Side-chain swaps in a nanobody directed at an IS3 family transposase

Target, an IS3 family transposase from Gammaproteobacteria: MGKIAENTLNREFTAQKPNQKWVTDVTEFKVGSEKVYLSPMIDLYNQEVISYEVRKSVALPLVTNMLRTATAKLKPNEKPIVHSDQGWQYQNTQYQKHLKEKGLQQSMSRKGNCLDNAVAENFFGILKSEMYHNETFIDANELIENIKEYIHYYNNERIKLKLKGLSPIQYRNQALAAA

Starting binder, a nanobody (VHH): QVQLQESGGGLVQAGGSLRLSCAASERTLSDYSMGWFRQGPGKEREFAAAITRYTQTTYYADSVKGRFTISRDNDKNTVYLQMNSLKPDDTAVYYCAASTGIILPRYYEPEAYDYWGQGTQVTVSS

Backbone model:
């Protein structure tokens, strides 16, 4: 059992450039008698889903595979703060060991403070309202493929008012062109 | 607005093969989820194959699974339907379709697609 990390975001849920602050959480979907779990990593700069894992099981690979994929994309000088709630998966020693090996700071929400992870909850709300709540799926595998396709649509094509009418990737690309 | 043009149809003997092409003149097809539908004599239009925009996941009607393959060639801005082991029941007008949105889970429904080609005739003789 690992340690509970301090809340180093300290209500600063905005970022001025990519790979400064990341948030993660897990959500559940039901399909008949089956369940599907989604574990995204979201960049606070543009609310882009930079990595995710989706599985039928809530076991540790749900979060460790997602984290490994996210951190593999980092340049040597990029050291985002990685924020989550106090879930058992984020206190797991394998998860925390990977962060330490990459030189990354872990941050956790205070117990009972739901505002600290609002960006992840907002993403789950958008995903579920647009892709899940009004649809019928044959089985968990079909839902998993829908989640994957939706996340790519979300990053590349879903415009957001907070991003001046651009998608997450468009917003990041516009900022690079203006720099 | 994308305009789709199918080609590659024709007459082929049963057991033969044919490759259909779907091209657009003014837009990049890789920006769309794509589908192939067909309409046989006296039948309603039915789903044949689809490929998703982002994950490139392919789907097939049971009647063509294992015989047909949908694919993309980004360099040529073309989507293909490779049809092998053709049967007389495959005789139909084949339509290419494109969607600006998500086609899942209803990839087999014509309503999931926004743009359609004019169709190309495939005739399989016994």
């Amino acid at each position: 059992m690992g340690k509970i990390a301090e809340n180093t975001l300290n209500r600063e849920f905005t970022a001025q450039k990519p790979n400064q602050k990341w948030v993660t959480d897990v959500t559940e979907f039901k399909v008949g008698s089956e369940k599907v779990y989604l574990s995204p990593m979201i960049d606070l700069y543009n609310q882009e889903v930079i990595s995710y894992e989706v599985r039928k099981s809530v076991a540790l690979p749900l979060v460790t595979n997602m984290l490994r994929t996210a951190t593999a994309k980092l340049k040597p000088n990029e050291k985002p703060i990685v924020h989550s709630d106090q879930g058992w998966q984020y206190q797991n020693t394998q998860y925390q060991k990977h962060l330490k090996e990459k030189g990354l700071q872990q941050s956790m929400s205070r117990k009972g403070n739901c505002l600290d992870n609002a960006v992840a909850e907002n993403f789950f709300g958008i995903l579920k309202s647009e892709m899940y709540h009004n649809e019928t799926f044959i089985d968990a595998n079909e839902l998993i493929e829908n989640i994957k396709e939706y996340i790519h649509y979300y990053n590349n094509e879903r415009i957001k008012l907070k991003l001046k009418g651009l998608s997450p990737i468009q917003y990041r690309n516009q900022a690079l062109a203006a720099a | 607005q994308v305009q789709l043009q199918e080609s590659g149809g024709g007459l082929v003997q049963a057991g033969g093969s044919l490759r259909l092409s779907c091209a657009a003149s003014e837009r990049t097809l890789s920006d769309y989820s794509m589908g192939w539908f067909r309409q046989g004599p006296g039948k309603e239009r039915e789903f044949a194959a689809a490929i998703t925009r982002y994950t490139q996941t392919t789907y097939y009607a049971d009647s063509v699974k294992g015989r047909f393959t949908i694919s993309r060639d980004n360099d040529k801005n073309t989507v293909y339907l490779q049809m092998n082991s053709l049967k007389p029941d495959d005789t139909a007008v084949y339509y290419c379709a494109a969607s600006t949105g998500i086609i899942l889970p209803r990839y087999y429904e014509p309503e999931a697609y926004d743009y359609w080609g004019q169709g190309t005739q495939v005739t399989v003789s016994s």

The site was a largely helical patch of the target spanning N146 to E157, together with the loop residue E135. Binder CDR2 lay against target E149 and its neighbours, while CDR3 reached target N146, E149, Y150, Y153 and E135. Numbering is sequential along each chain and follows no antibody scheme. All structures and changes in binding were computed, not measured.

Design 1. With T52V in place, the target was predicted to be engaged less well than by the starting binder. T52, in CDR2, had rested against target E149, and the variant could not be placed reliably. Valine is close to threonine in size but lacks its hydroxyl, which may matter beside a carboxylate. T52 was kept.

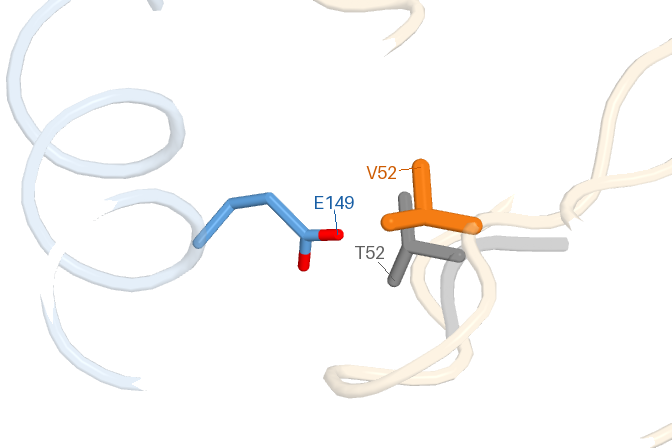
The T52V swap beside target E149, with the old side chain gray, the new one orange and the target residue blue. Only one of the repeated predictions is pictured each time, with dashes for its possible hydrogen bonds; the discussion ignores those that don't recur across predictions.

Design 2. G101A presumably made the binder far superior to the starting one in binding the target. Neither residue at this CDR3 position touched the target steadily. Elsewhere, binder I103 gained contact with target M131 and N146, L104 lost its packing against N146, and Y54 shifted from target N156 to E157. Alanine restricts the backbone more than glycine does, so it may have steadied the loop in a shape that presented I103. This became the best design so far.

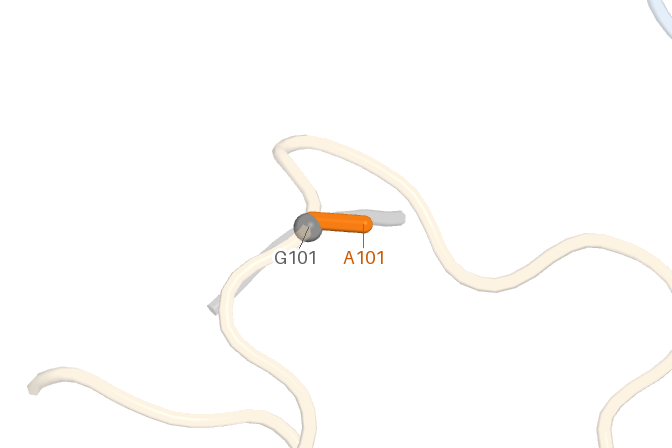
The G101A swap, with the old binder laid onto the new pose and no target residue near enough to draw.

Design 3. What Y54R produced was tighter predicted binding than that of the best design so far. In CDR2, Y54 had lain against target E149, H152, Y153 and E157, with a hydrogen bond to E157. Arginine retained the packing with the first three and the backbone hydrogen bond to E149, and formed salt bridges with both glutamates. Its positive charge probably suited this acidic stretch. Y54R was carried forward with G101A.

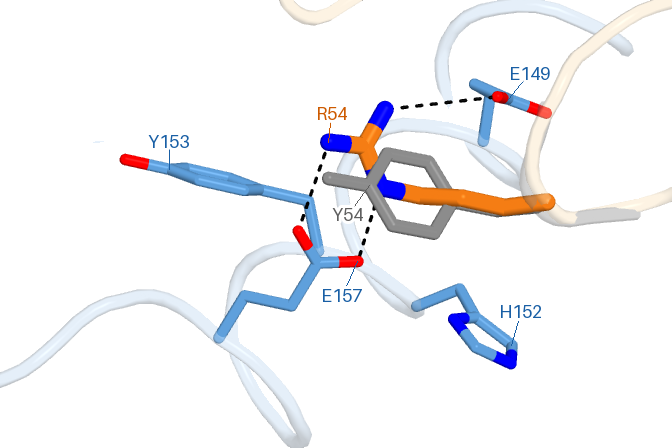
The Y54R swap with target E149, H152, Y153 and E157.

Design 4. The model output for P105I was greatly impaired binding relative to the best design so far. Isoleucine touched target E135 and F137, as this CDR3 proline had. However, the backbone hydrogen bonds from binder R53 to target E149 and from L104 to N146 disappeared, as did the contact of I103 with F137. The proline ring may have held a loop shape on which other contacts depended. P105 stayed.

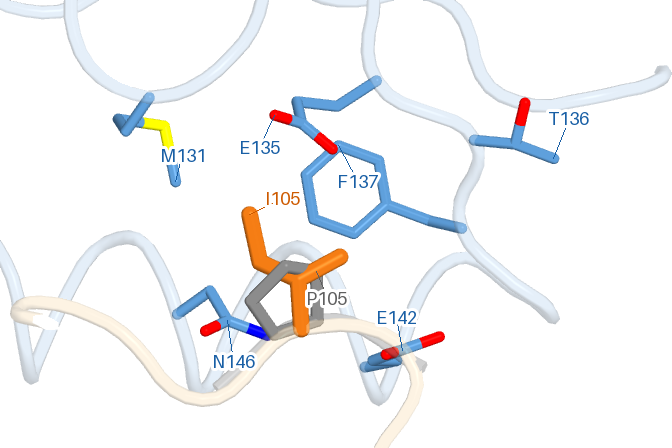
The P105I swap with nearby target residues, including E135, F137 and N146.

Design 5. The binder bearing R106H was predicted to engage the target far less tightly than the best design so far. R106, in CDR3, had formed a salt bridge with target E135, touched T136 and made a backbone hydrogen bond to E142. No dependable binding arrangement emerged for the variant. Histidine is shorter and mostly uncharged at neutral pH, so it probably could not replace the salt bridge. The swap was dropped.

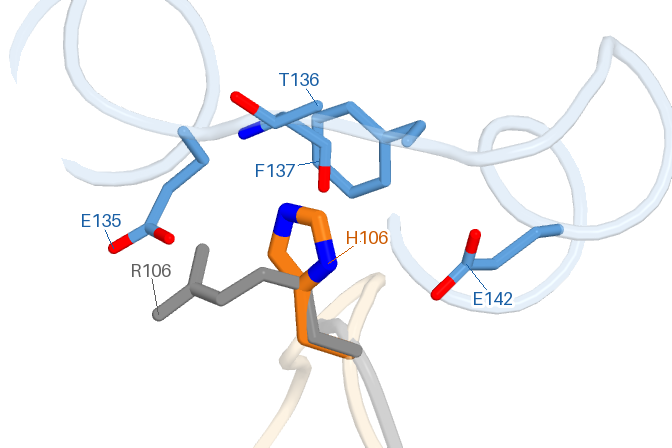
The R106H variant laid onto the earlier design's pose, with target E135, T136, F137 and E142.

Design 6. With R54Q+T55L in place, the target was predicted to be engaged better than by the best design so far. Glutamine gave up the arginine's salt bridges but hydrogen-bonded to target H152, E157 and the backbone of Y153. Leucine lost the threonine's side-chain hydrogen bond to E149 but lay against E149 and H152 as well as K148. Both positions kept their backbone bonds to E149, while binder T57 lost contact with target E145. Added polar partners and broader nonpolar cover may have outweighed the lost charge, although neither swap could be credited alone. Both were carried forward.

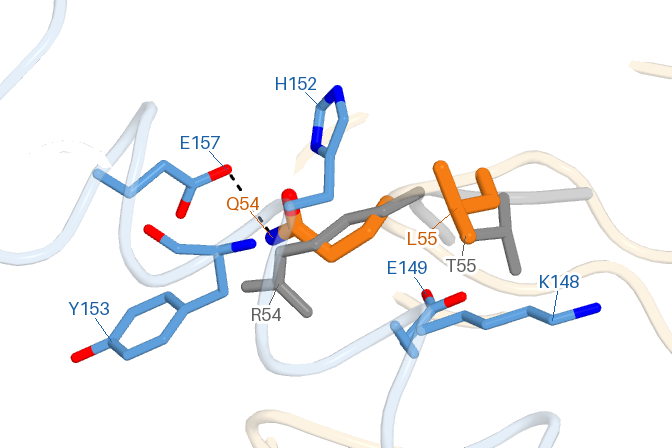
The R54Q+T55L swaps with target K148, E149, H152, Y153 and E157.

Design 7. T52K presumably made the nanobody a far poorer binder than the best design so far. T52 by now hydrogen-bonded to target E149, and lysine replaced that bond with a salt bridge. Yet binder R53 and Q54 lost their backbone bonds to E149, and Q54 no longer lay against H152. The long side chain may have displaced the loop. Together with the valine result, this suggested a need for a residue both small and polar, and T52 remained.

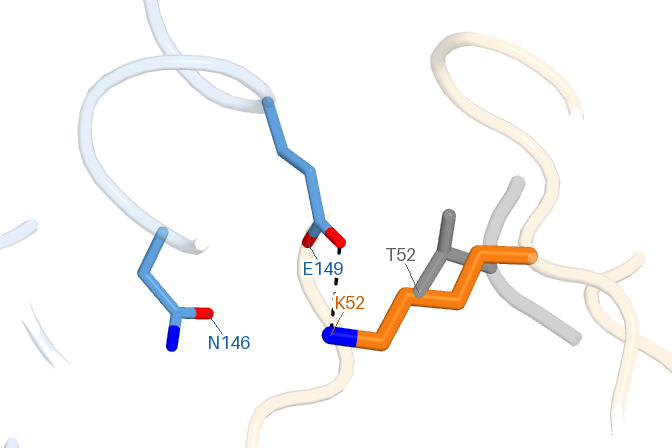
The T52K swap with target N146 and E149.

Design 8. What L104F produced was much weaker predicted binding than that of the best design so far. The steady contact of this CDR3 leucine had been a backbone hydrogen bond to target N146, and the variant's position on the target was uncertain. A rigid aromatic ring may not have fitted there, but the contacts did not establish a cause. Leucine was retained.

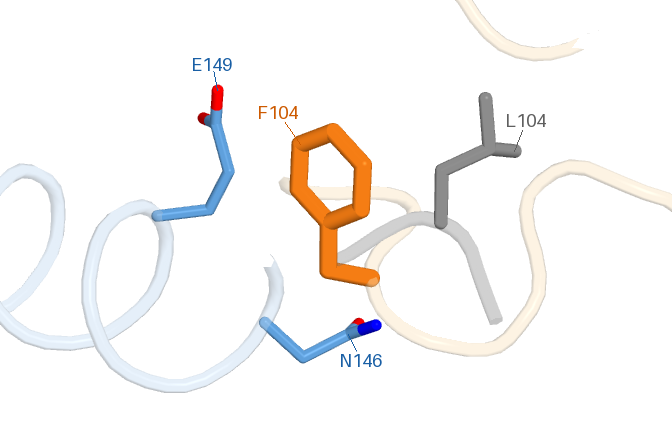
The L104F swap with target N146 and E149.

Design 9. The model output for Q54Y+I102V was essentially unaltered binding relative to the best design so far. Tyrosine kept a hydrogen bond to target E157 but lacked those of glutamine to H152 and the Y153 backbone. In CDR3, the shorter valine still touched target Y153 but no longer Y150. New contacts of binder T57, Y107 and Y108 with target E145, E142 and I138, respectively, may have offset these losses. Neither swap was adopted.

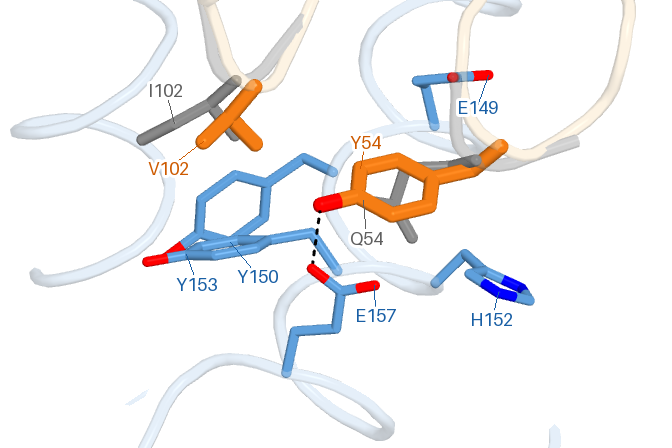
The Q54Y+I102V swaps with target E149, Y150, H152, Y153 and E157.

Design 10. The binder bearing L55Y was expected to engage the target much less tightly than the best design so far. Tyrosine touched target K148, E149 and H152, as leucine had. Nearby, binder R53 lost its backbone bond to E149, and Q54 lost both its packing against E149 and its bond to the Y153 backbone. The larger ring probably shifted CDR2, at a cost that new contacts of T57 with target E145 did not repay. L55 stayed.

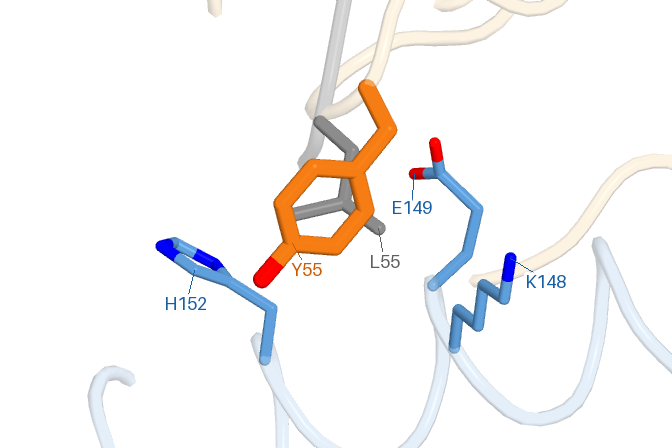
The L55Y swap with target K148, E149 and H152.

Design 11. With T57H+S99N in place, predicted engagement of the target was far worse than for the best design so far. T57, in CDR2, had only grazed target E145 and E149, and S99, in CDR3, had made no steady contact. The variant yielded no trustworthy complex. Both replacements were larger and might have disturbed the loops, but the contacts neither explained the loss nor singled out one swap. Both were discarded.

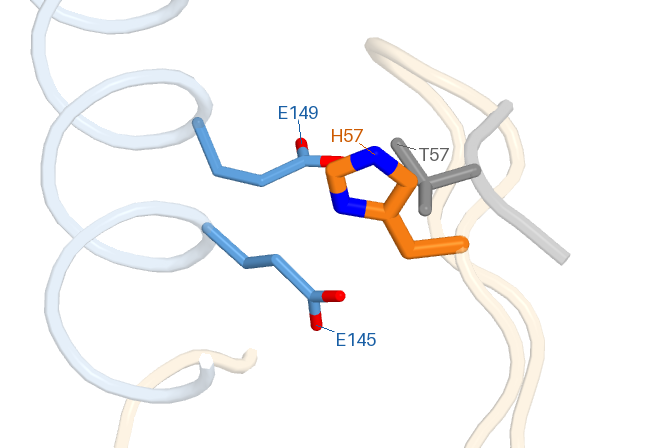
The T57H swap with target E145 and E149.

Design 12. L55I presumably left the binder about on par with the best design so far in binding the target. Isoleucine preserved the contacts with target K148, E149 and H152, including the backbone bond, while binder T57 gained a hydrogen bond to E145. The position thus seemed to accept either branched aliphatic side chain of this size. With no clear gain, leucine was kept.

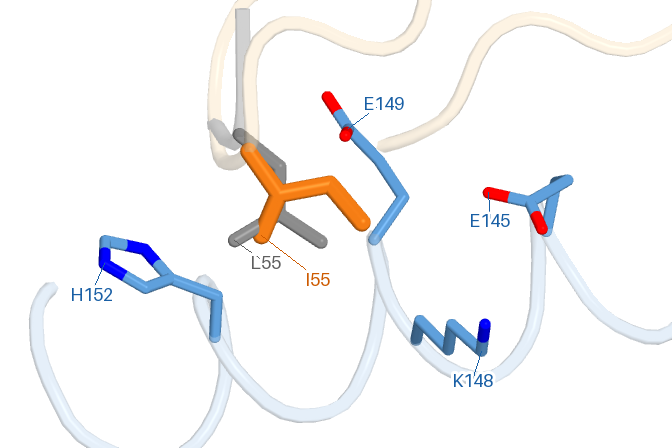
The L55I swap with target E145, K148, E149 and H152.

Design 13. What Y107L+Y108V produced was far weaker computed binding than that of the best design so far. These CDR3 tyrosines had only brushed the target, Y107 at E142 and Y108 at I138 and E142, and their replacements made no steady contact. Binder I103 also lost contact with target F137 and E149, and R53 lost its backbone bond to E149. One or both rings may have supported the loop's shape. The tyrosines were retained.

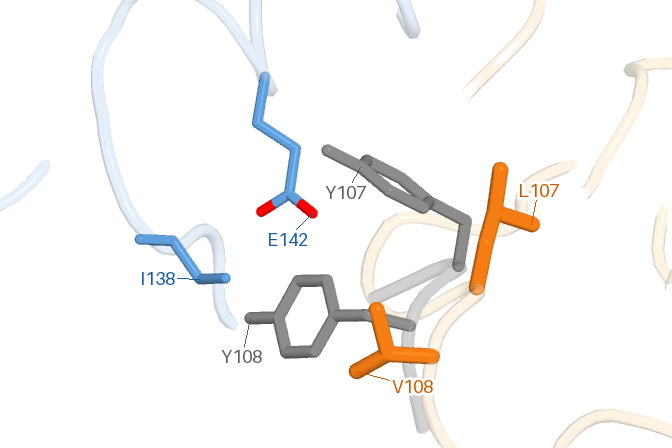
The Y107L+Y108V swaps with target I138 and E142.

Design 14. The model output for Q54L+L55M was impaired binding relative to the best design so far. Leucine at position 54 still lay against target E149, H152 and Y153, but could not make glutamine's side-chain hydrogen bonds. Methionine kept contact with E149 and H152 but not K148. Lost polar bonding was a plausible cause, although the effects of the swaps could not be separated. Neither was kept.

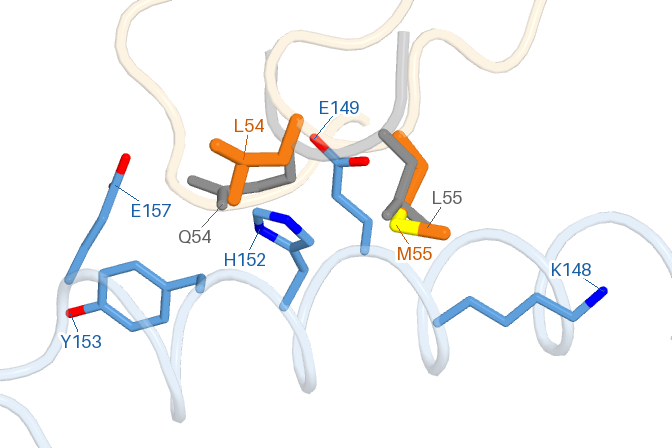
The Q54L+L55M swaps with target K148, E149, H152, Y153 and E157.

Design 15. The binder bearing P105V was predicted to engage the target less tightly than the best design so far. Valine touched target E135 but, unlike proline, not F137. Binder I103 lost contact with target M131 and F137, and R53 again lost its backbone bond to E149. As with isoleucine, a nonpolar side chain seemed unable to replace the backbone constraint of proline. P105 remained.

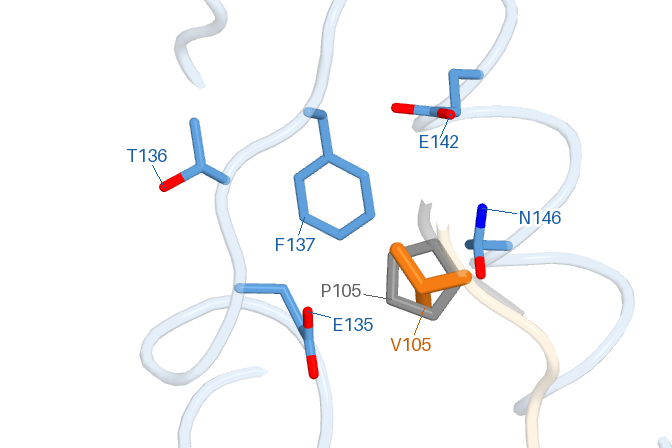
The P105V swap with nearby target residues, including E135, F137 and N146.

The best design overall was design 6, which carried Y54Q+T55L+G101A relative to the starting binder and was predicted to bind far better than it.

Final binder: QVQLQESGGGLVQAGGSLRLSCAASERTLSDYSMGWFRQGPGKEREFAAAITRQLQTTYYADSVKGRFTISRDNDKNTVYLQMNSLKPDDTAVYYCAASTAIILPRYYEPEAYDYWGQGTQVTVSS

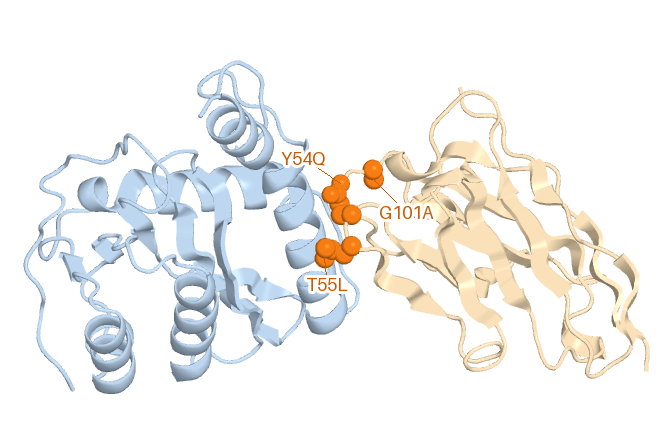
The whole final complex, with the target pale blue, the binder pale orange and the side chains that differ from the start as orange spheres.

In CDR2, the predictions favored a loop seated on target E149 through the backbone of binder residues 53 to 55, with R53 also forming a salt bridge to target E157. Every design seen to lose the R53 backbone bond fared worse. The preferred side chains were a small, polar threonine at 52, a group able to bond with E157 at 54 (glutamine in the best design), and leucine or isoleucine at 55 against target K148, E149 and H152.

In CDR3, the predictions favored alanine over glycine at 101, proline at 105, and arginine at 106 to pair with target E135. Nonpolar I102 and I103 between them covered target M131, F137, Y150 and Y153, while the L104 backbone bonded to N146. The swaps to avoid on predicted binding were valine or lysine at 52, an aromatic ring at 55 or 104, isoleucine or valine at 105, and histidine at 106. The pairs Q54L+L55M, T57H+S99N and Y107L+Y108V were also disfavored, the last two showing that residues with little target contact could not be assumed free to change.